User: What is the target?

Model: It is an ATPase AAA-type core domain-containing protein from Kibdelosporangium phytohabitans, possibly just one domain of it. The site combines a largely hydrophobic helical surface with an exposed strand edge.

User: I have a 63-residue minibinder to start from.

Target: MTDESAPDTKAETPTEPQEFIAFLLAVNKGRSEKELTAALQKLVEAVQESRKGGKLTYTLNIAPSKADGAVNVTDSIAVKAPTLDRPTSIFFIDEAHNLVRNPANQNVLPFDH

Starting binder: MRTERLKELLAEWFRALFSSAGGKMETSDDGDTITFTLDFATAESAKKFQKALKEAKKKAKKE

A model of the two together, with the target as the first chain:
Amino acid sequence: MTDESAPDTKAETPTEPQEFIAFLLAVNKGRSEKELTAALQKLVEAVQESRKGGKLTYTLNIAPSKADGAVNVTDSIAVKAPTLDRPTSIFFIDEAHNLVRNPANQNVLPFDH
Amino acid sequence: MRTERLKELLAEWFRALFSSAGGKMETSDDGDTITFTLDFATAESAKKFQKALKEAKKKAKKE
Repeated sequence: MTDESAPDTKAETPTEPQEFIAFLLAVNKGRSEKELTAALQKLVEAVQESRKGGKLTYTLNIAPSKADGAVNVTDSIAVKAPTLDRPTSIFFIDEAHNLVRNPANQNVLPFDH
Repeated sequence: MRTERLKELLAEWFRALFSSAGGKMETSDDGDTITFTLDFATAESAKKFQKALKEAKKKAKKE
């Protein structure tokens, strides 16, 4: 079945992003839209705080279904968010080759009281 | 096969949403898979896209 004339009424209003959101709301019982919204919110916050760029990737797999006139739709969302520069922590290496905060034979640096 | 038409519609719809954001958009089409990658260089472009998404969602809920 072709859907070429389906949006021929009020649905033909010239707001194209609305059609994508309607599709997105239907995918994965609406969970994909929620995940995308949350991912984007986190991305905006990370970009703003770090002043570094980031990426949002949305992938759709659209494959023929066994049923005539049907397709199987699967999606995924990926975010590459920037991070803040991390502060440097100092650790010491003891004779057993473990990382420790203070040397066993010194009482020098109380980092986390 | 209708999958090609659906992918074209989704790309057009997604591009319309992204056009207000000012970032880079890449689209990859590999058989059954279409990928949209949005590259935001600044917080301003990411906020514009977030706003566009929120506005589109409001309109979709009203209908």

How do they fit together?

Model: The binder's second strand pairs with the target's strand, and its two helices rest mainly against the target's helices. Every structure and binding effect discussed here is a computational prediction, not a measurement.

User: What happens with Thr3 to Met and Ala43 to Leu in the binder?

Model: This variant is predicted to be deleterious. In the first helix, Met3 keeps target Ile62 but trades Val71 for Ala63 and Pro64. In the second, Leu43 meets target Val47 and Gln48, as alanine does. Binder Phe14 loses target Phe20, but neither substitution can be singled out.

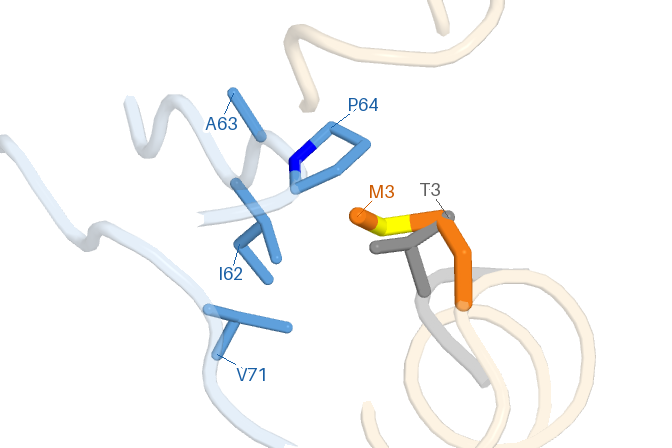
Thr3 to Met near target Ile62, Ala63, Pro64 and Val71, with the old side chain gray, the new orange and target residues blue. Throughout, dashed lines are the polar contacts of just the one model drawn; some don't hold up in repeat predictions, and the text doesn't count them.

User: What about Phe14 to Glu?

Model: It is expected to hurt. The first-helix phenylalanine lies against target Phe20, whereas glutamate finds no lasting partner, and binder Leu10 loses Phe20 and Phe23. A charge probably suits this aromatic patch poorly.

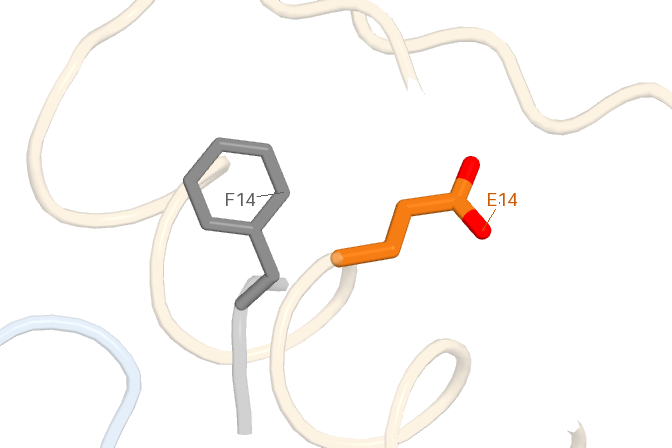
Phe14 to Glu, with the old binder overlaid on the new pose and no target residue close enough to draw.

User: And Phe36 to Leu with Lys47 to Val?

Model: The pair is predicted to be deleterious. Strand position 36 keeps its backbone hydrogen bond to target Tyr58. In the second helix, lysine touches target Val44 and hydrogen-bonds to Gln48, while the short, nonpolar valine only grazes them. Either substitution could be responsible.

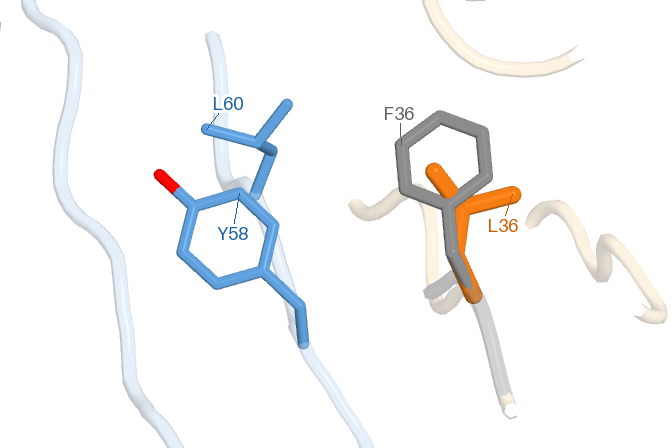
Phe36 to Leu beside target Tyr58 and Leu60.

User: How does Phe40 to Trp fare?

Model: It is expected to hurt. Both rings contact target Leu40 and Leu43, and the backbone bond to Gly54 persists. The contacts don't explain the result, though tryptophan may fit less comfortably.

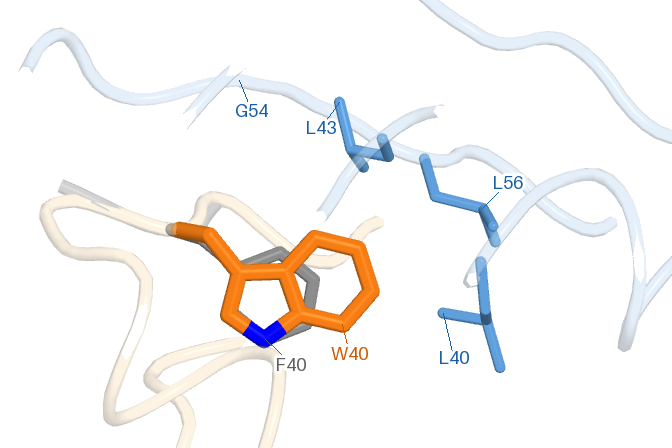
Phe40 to Trp among target Leu40, Leu43, Gly54 and Leu56.

User: Ala43 to Gln with Ala56 to Leu?

Model: The prediction is deleterious, with no reliable binding arrangement. These second-helix alanines sit against the target, the first at Val47 and Gln48, the second at Pro17 and Ile21. Larger side chains might crowd either spot.

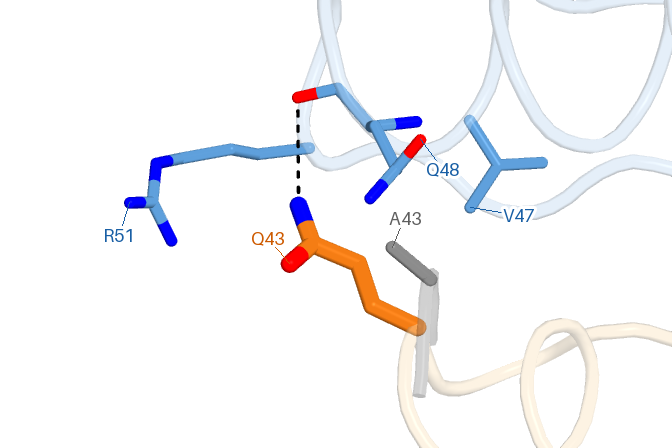
Ala43 to Gln near target Val47, Gln48 and Arg51.

User: What do Ala16 to Pro and Lys59 to Glu do?

Model: Together they are predicted to be neutral, so neither is kept. Position 16 goes from brushing target Pro17 to brushing Thr15. Position 59 touches target Gln18 with either charge, suggesting that charge matters little there.

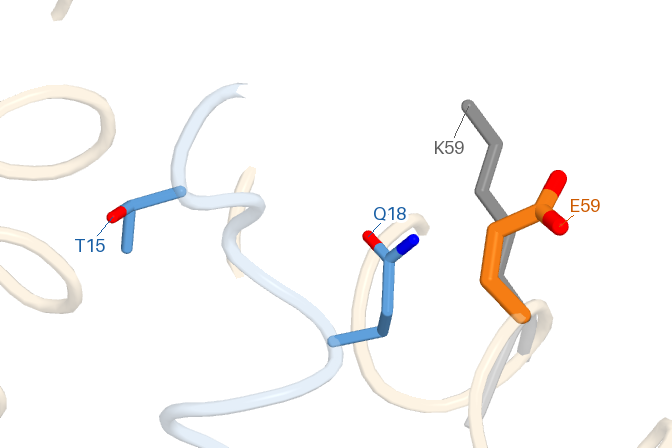
Lys59 to Glu near target Thr15 and Gln18.

User: Trp13 to Phe with Phe40 to Tyr?

Model: This variant is expected to hurt, and its placement is uncertain. Trp13 normally covers target Glu19 and Phe20, while Phe40 meets target Leu40 and Leu43. Shrinking one ring or putting a hydroxyl among leucines could each be costly.

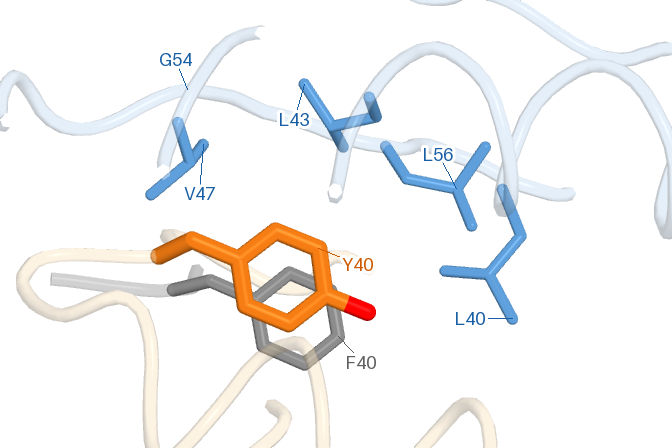
Phe40 to Tyr near target Leu40, Leu43 and Val47.

User: Phe49 to Lys?

Model: It is predicted to be neutral and is not adopted. This second-helix position nearly loses touch with target Leu40, while binder Leu17 and Phe36 gain target Phe20. The ring seems dispensable, perhaps because other contacts compensate.

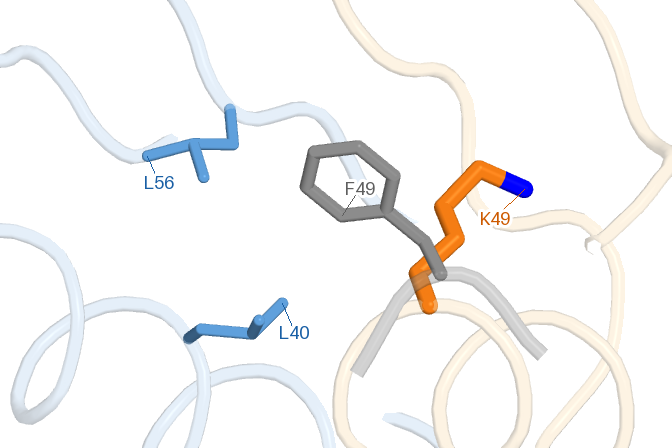
Phe49 to Lys near target Leu40 and Leu56.

User: Ala46 to Ser?

Model: That is expected to hurt, leaving no dependable model of the complex. Alanine faces target Val44 from the second helix, and a hydroxyl is plausibly a poor partner for that hydrophobic residue.

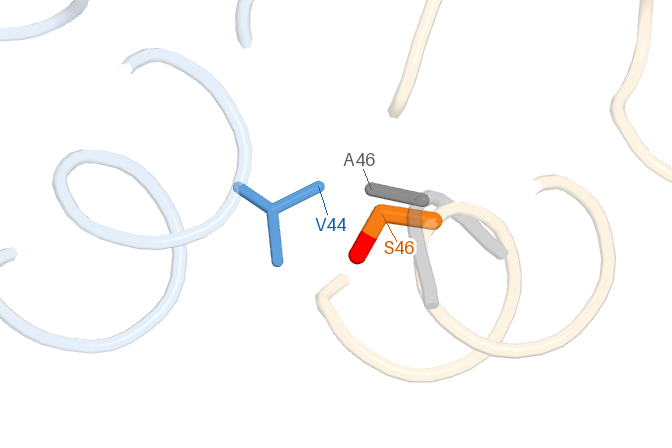
Ala46 to Ser beside target Val44.

User: Ala16 to Tyr with Phe49 to Tyr?

Model: The predicted effect is strongly deleterious. Ala16 originally skims target Pro17 and Phe49 contacts target Leu40, but the variant cannot be placed reliably. Since position 49 tolerates lysine, bulk at 16 is a suspect, though unproven.

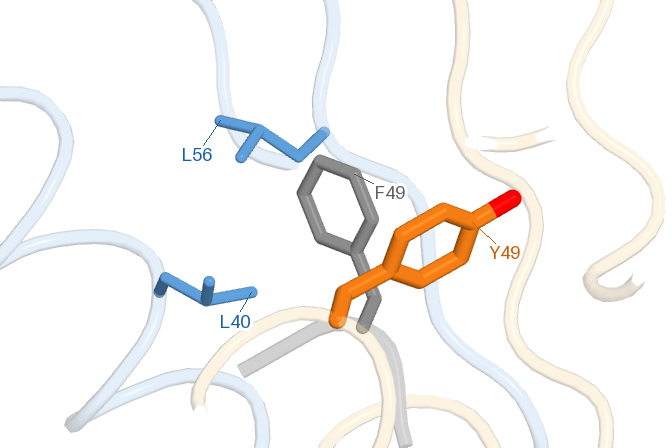
Phe49 to Tyr near target Leu40 and Leu56.

User: Ala46 to Arg with Gln50 to Leu?

Model: They are expected to hurt badly, with no trustworthy bound structure. The original residues touch target Val44 and Leu40, respectively. Arginine brings charge to a hydrophobic surface, but leucine may share the blame.

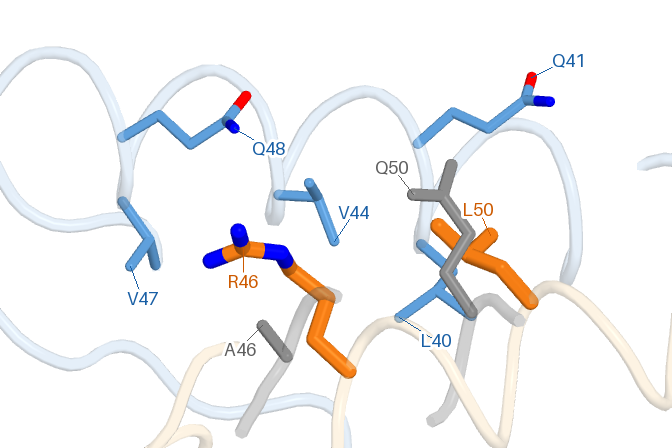
Ala46 to Arg and Gln50 to Leu near target Leu40, Gln41, Val44 and Gln48.

User: Ala60 to Leu?

Model: It is predicted to be beneficial and becomes the running best. Near the end of the second helix, alanine touches target Gln18 and Ile21, whereas leucine reaches Ile21 and Ala22. The larger side chain probably covers this nonpolar patch better.

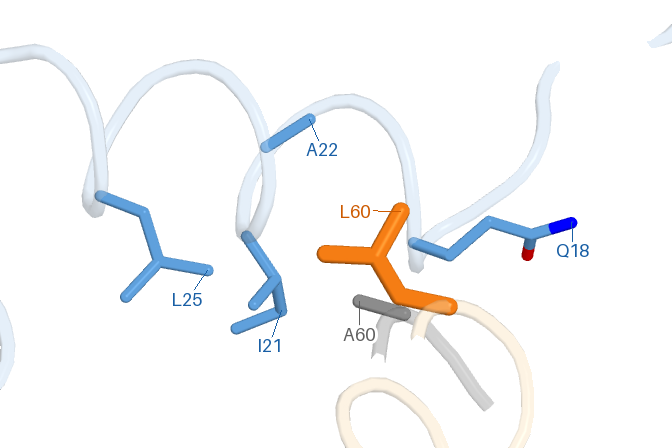
Ala60 to Leu among target Gln18, Ile21, Ala22 and Leu25.

User: On that design, what about Trp13 to Arg with Phe36 to Leu?

Model: The combination is predicted to be strongly deleterious. Arg13 keeps tryptophan's target neighbors, Thr15, Glu19 and Phe20, and adds a salt bridge to Glu19. Leu36 retains its backbone bond, but binder Leu10 loses target Phe20. The salt bridge apparently cannot offset giving up both aromatic side chains.

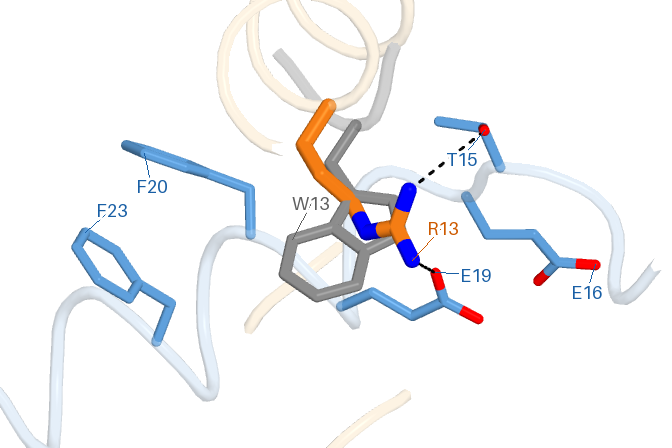
Trp13 to Arg near target Thr15, Glu19 and Phe20.

User: Thr33 to Ile with Ile34 to Leu?

Model: These strand substitutions are expected to help, and both join Leu60 in the running best. Position 33 exchanges a hydrogen bond to target Asn61 for packing against it. Position 34 keeps its backbone bond and side-chain contact with target Leu60, while binder Asp32 gains side-chain contact with target Ile62. A snugger pairing is plausible, but the credit cannot be divided.

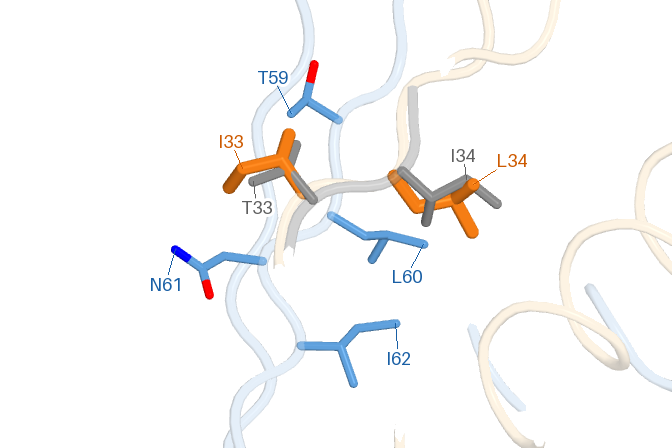
Thr33 to Ile and Ile34 to Leu along target Thr59, Leu60, Asn61 and Ile62.

User: Leu6 to Phe with Phe36 to Leu?

Model: A strongly deleterious effect is predicted. In the first helix, Phe6 keeps target Ile62 and adds Phe23. Leu36 keeps target Phe20 and adds side-chain contact with Tyr58. These gains don't explain the decline.

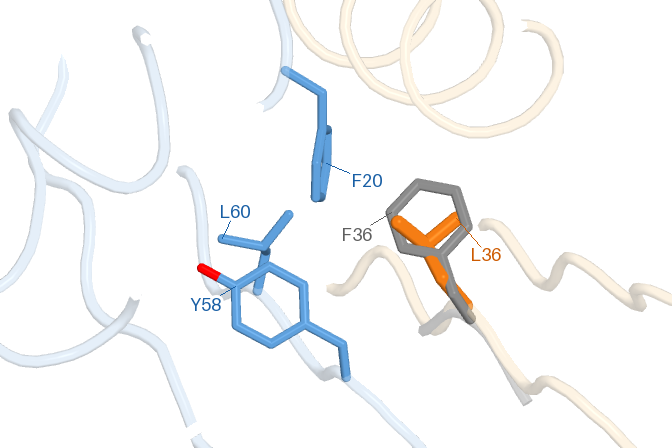
Phe36 to Leu beside target Phe20, Tyr58 and Leu60.

User: Phe36 to His with Phe49 to Ile?

Model: This variant is expected to hurt greatly. Ile49 still meets target Leu40, but His36 loses target Phe20, as does binder Leu10. The more polar ring may suit that hydrophobic cluster poorly, although its effect isn't isolated.

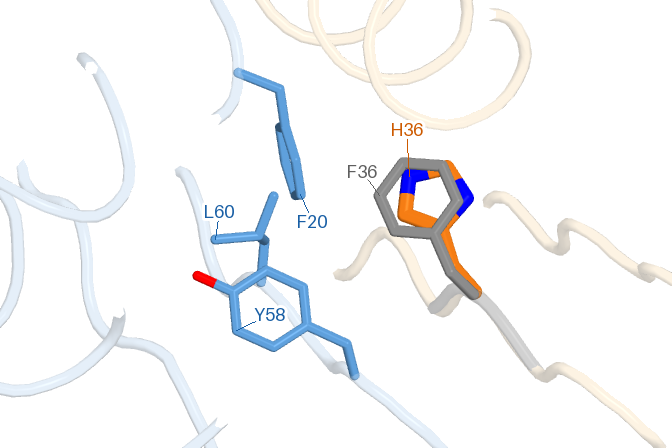
Phe36 to His near target Phe20, Tyr58 and Leu60.

User: Phe36 to Leu with Gln50 to Met?

Model: The pair is predicted to be highly deleterious. Leu36 touches target Phe20 and Tyr58. Met50 keeps target Leu40 and Val44 but cannot make glutamine's hydrogen bond to Gln41. Every variant replacing Phe36 fares worse, which suggests its ring matters, though each carries another substitution.

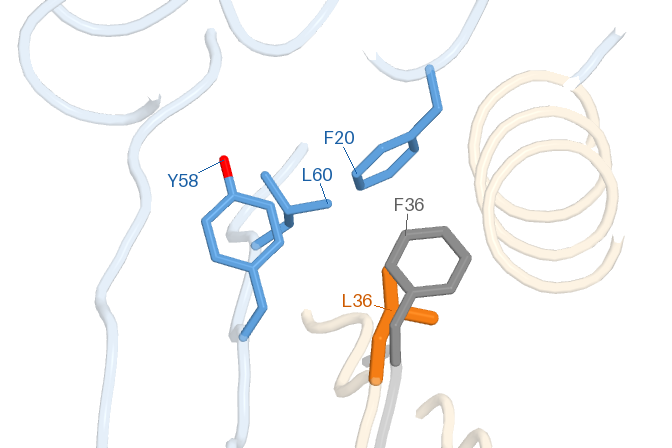
Phe36 to Leu near target Phe20, Tyr58 and Leu60.

User: Asp32 to Asn?

Model: It is expected to hurt severely. This loop residue keeps its backbone bond to target Ile62 but stops packing against Ile62 and Ala63. Binder Phe14 also loses target Phe20, and binder Leu34 loses side-chain contact with target Leu60. Aspartate may shape the loop, but the contacts don't show why its charge would matter.

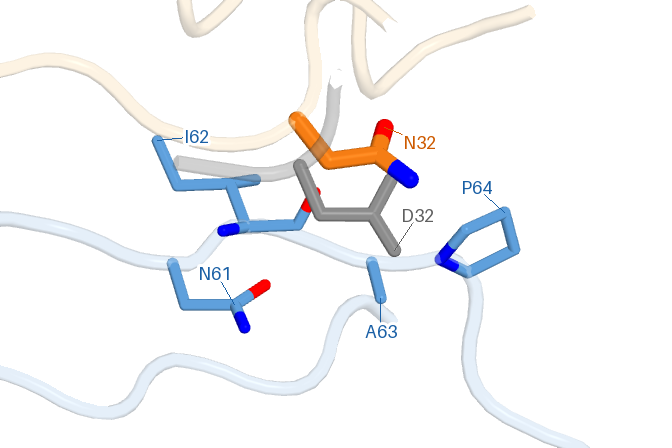
Asp32 to Asn near target Asn61, Ile62, Ala63 and Pro64.

User: Ala46 to Ile with Leu53 to Met?

Model: They are predicted to be beneficial, and both are kept. In the running best, these second-helix positions make only glancing contact. Ile46 now engages target Leu43, Val44 and Val47, while Met53 reaches target Ile21, Leu36 and Leu40. Both probably fill hydrophobic space, though their separate effects are unknown.

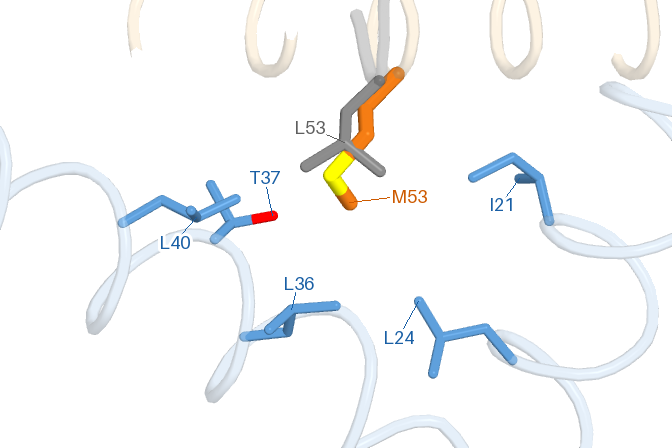
Leu53 to Met among target Ile21, Leu24, Leu36 and Leu40.

User: Which design is best overall?

Model: The one carrying Thr33 to Ile, Ile34 to Leu, Ala46 to Ile, Leu53 to Met and Ala60 to Leu. It is predicted to bind far better than the start, with a confidently modelled interface.

Final binder: MRTERLKELLAEWFRALFSSAGGKMETSDDGDILTFTLDFATAESIKKFQKAMKEAKKKLKKE

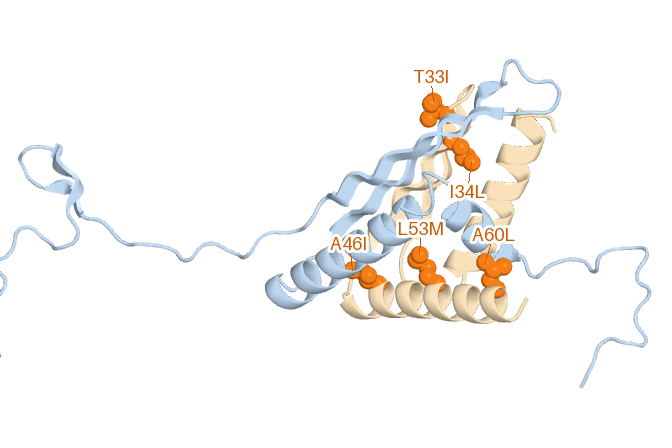
The final complex, with the target pale blue, the binder pale orange and the side chains that differ from the start as orange spheres.

User: What does this target want from a binder?

Model: The predictions favor a paired strand flanked by hydrophobic packing. Binder positions 32, 34, 36, 38 and 40 supply the backbone bonds, with aspartate preferred at 32, isoleucine and leucine together at 33 and 34, and phenylalanine at 40. Binder Leu10, Trp13, Phe14 and Phe36 surround target Phe20, where keeping the aromatic rings appears advisable.

Along the second helix, the predictions favor larger nonpolar side chains: Ile46 with Met53 against the target helix bearing Leu40 and Val44, and Leu60 against target Ile21 and Ala22. Binder positions 49 and 59 seem more tolerant.

They disfavor glutamate at 14, asparagine at 32, tryptophan at 40 and polar residues at 46. With less certainty, because these changes come only in pairs, they also discourage enlarging Ala43 or Ala56 and removing the hydrogen-bonding groups of Lys47 or Gln50.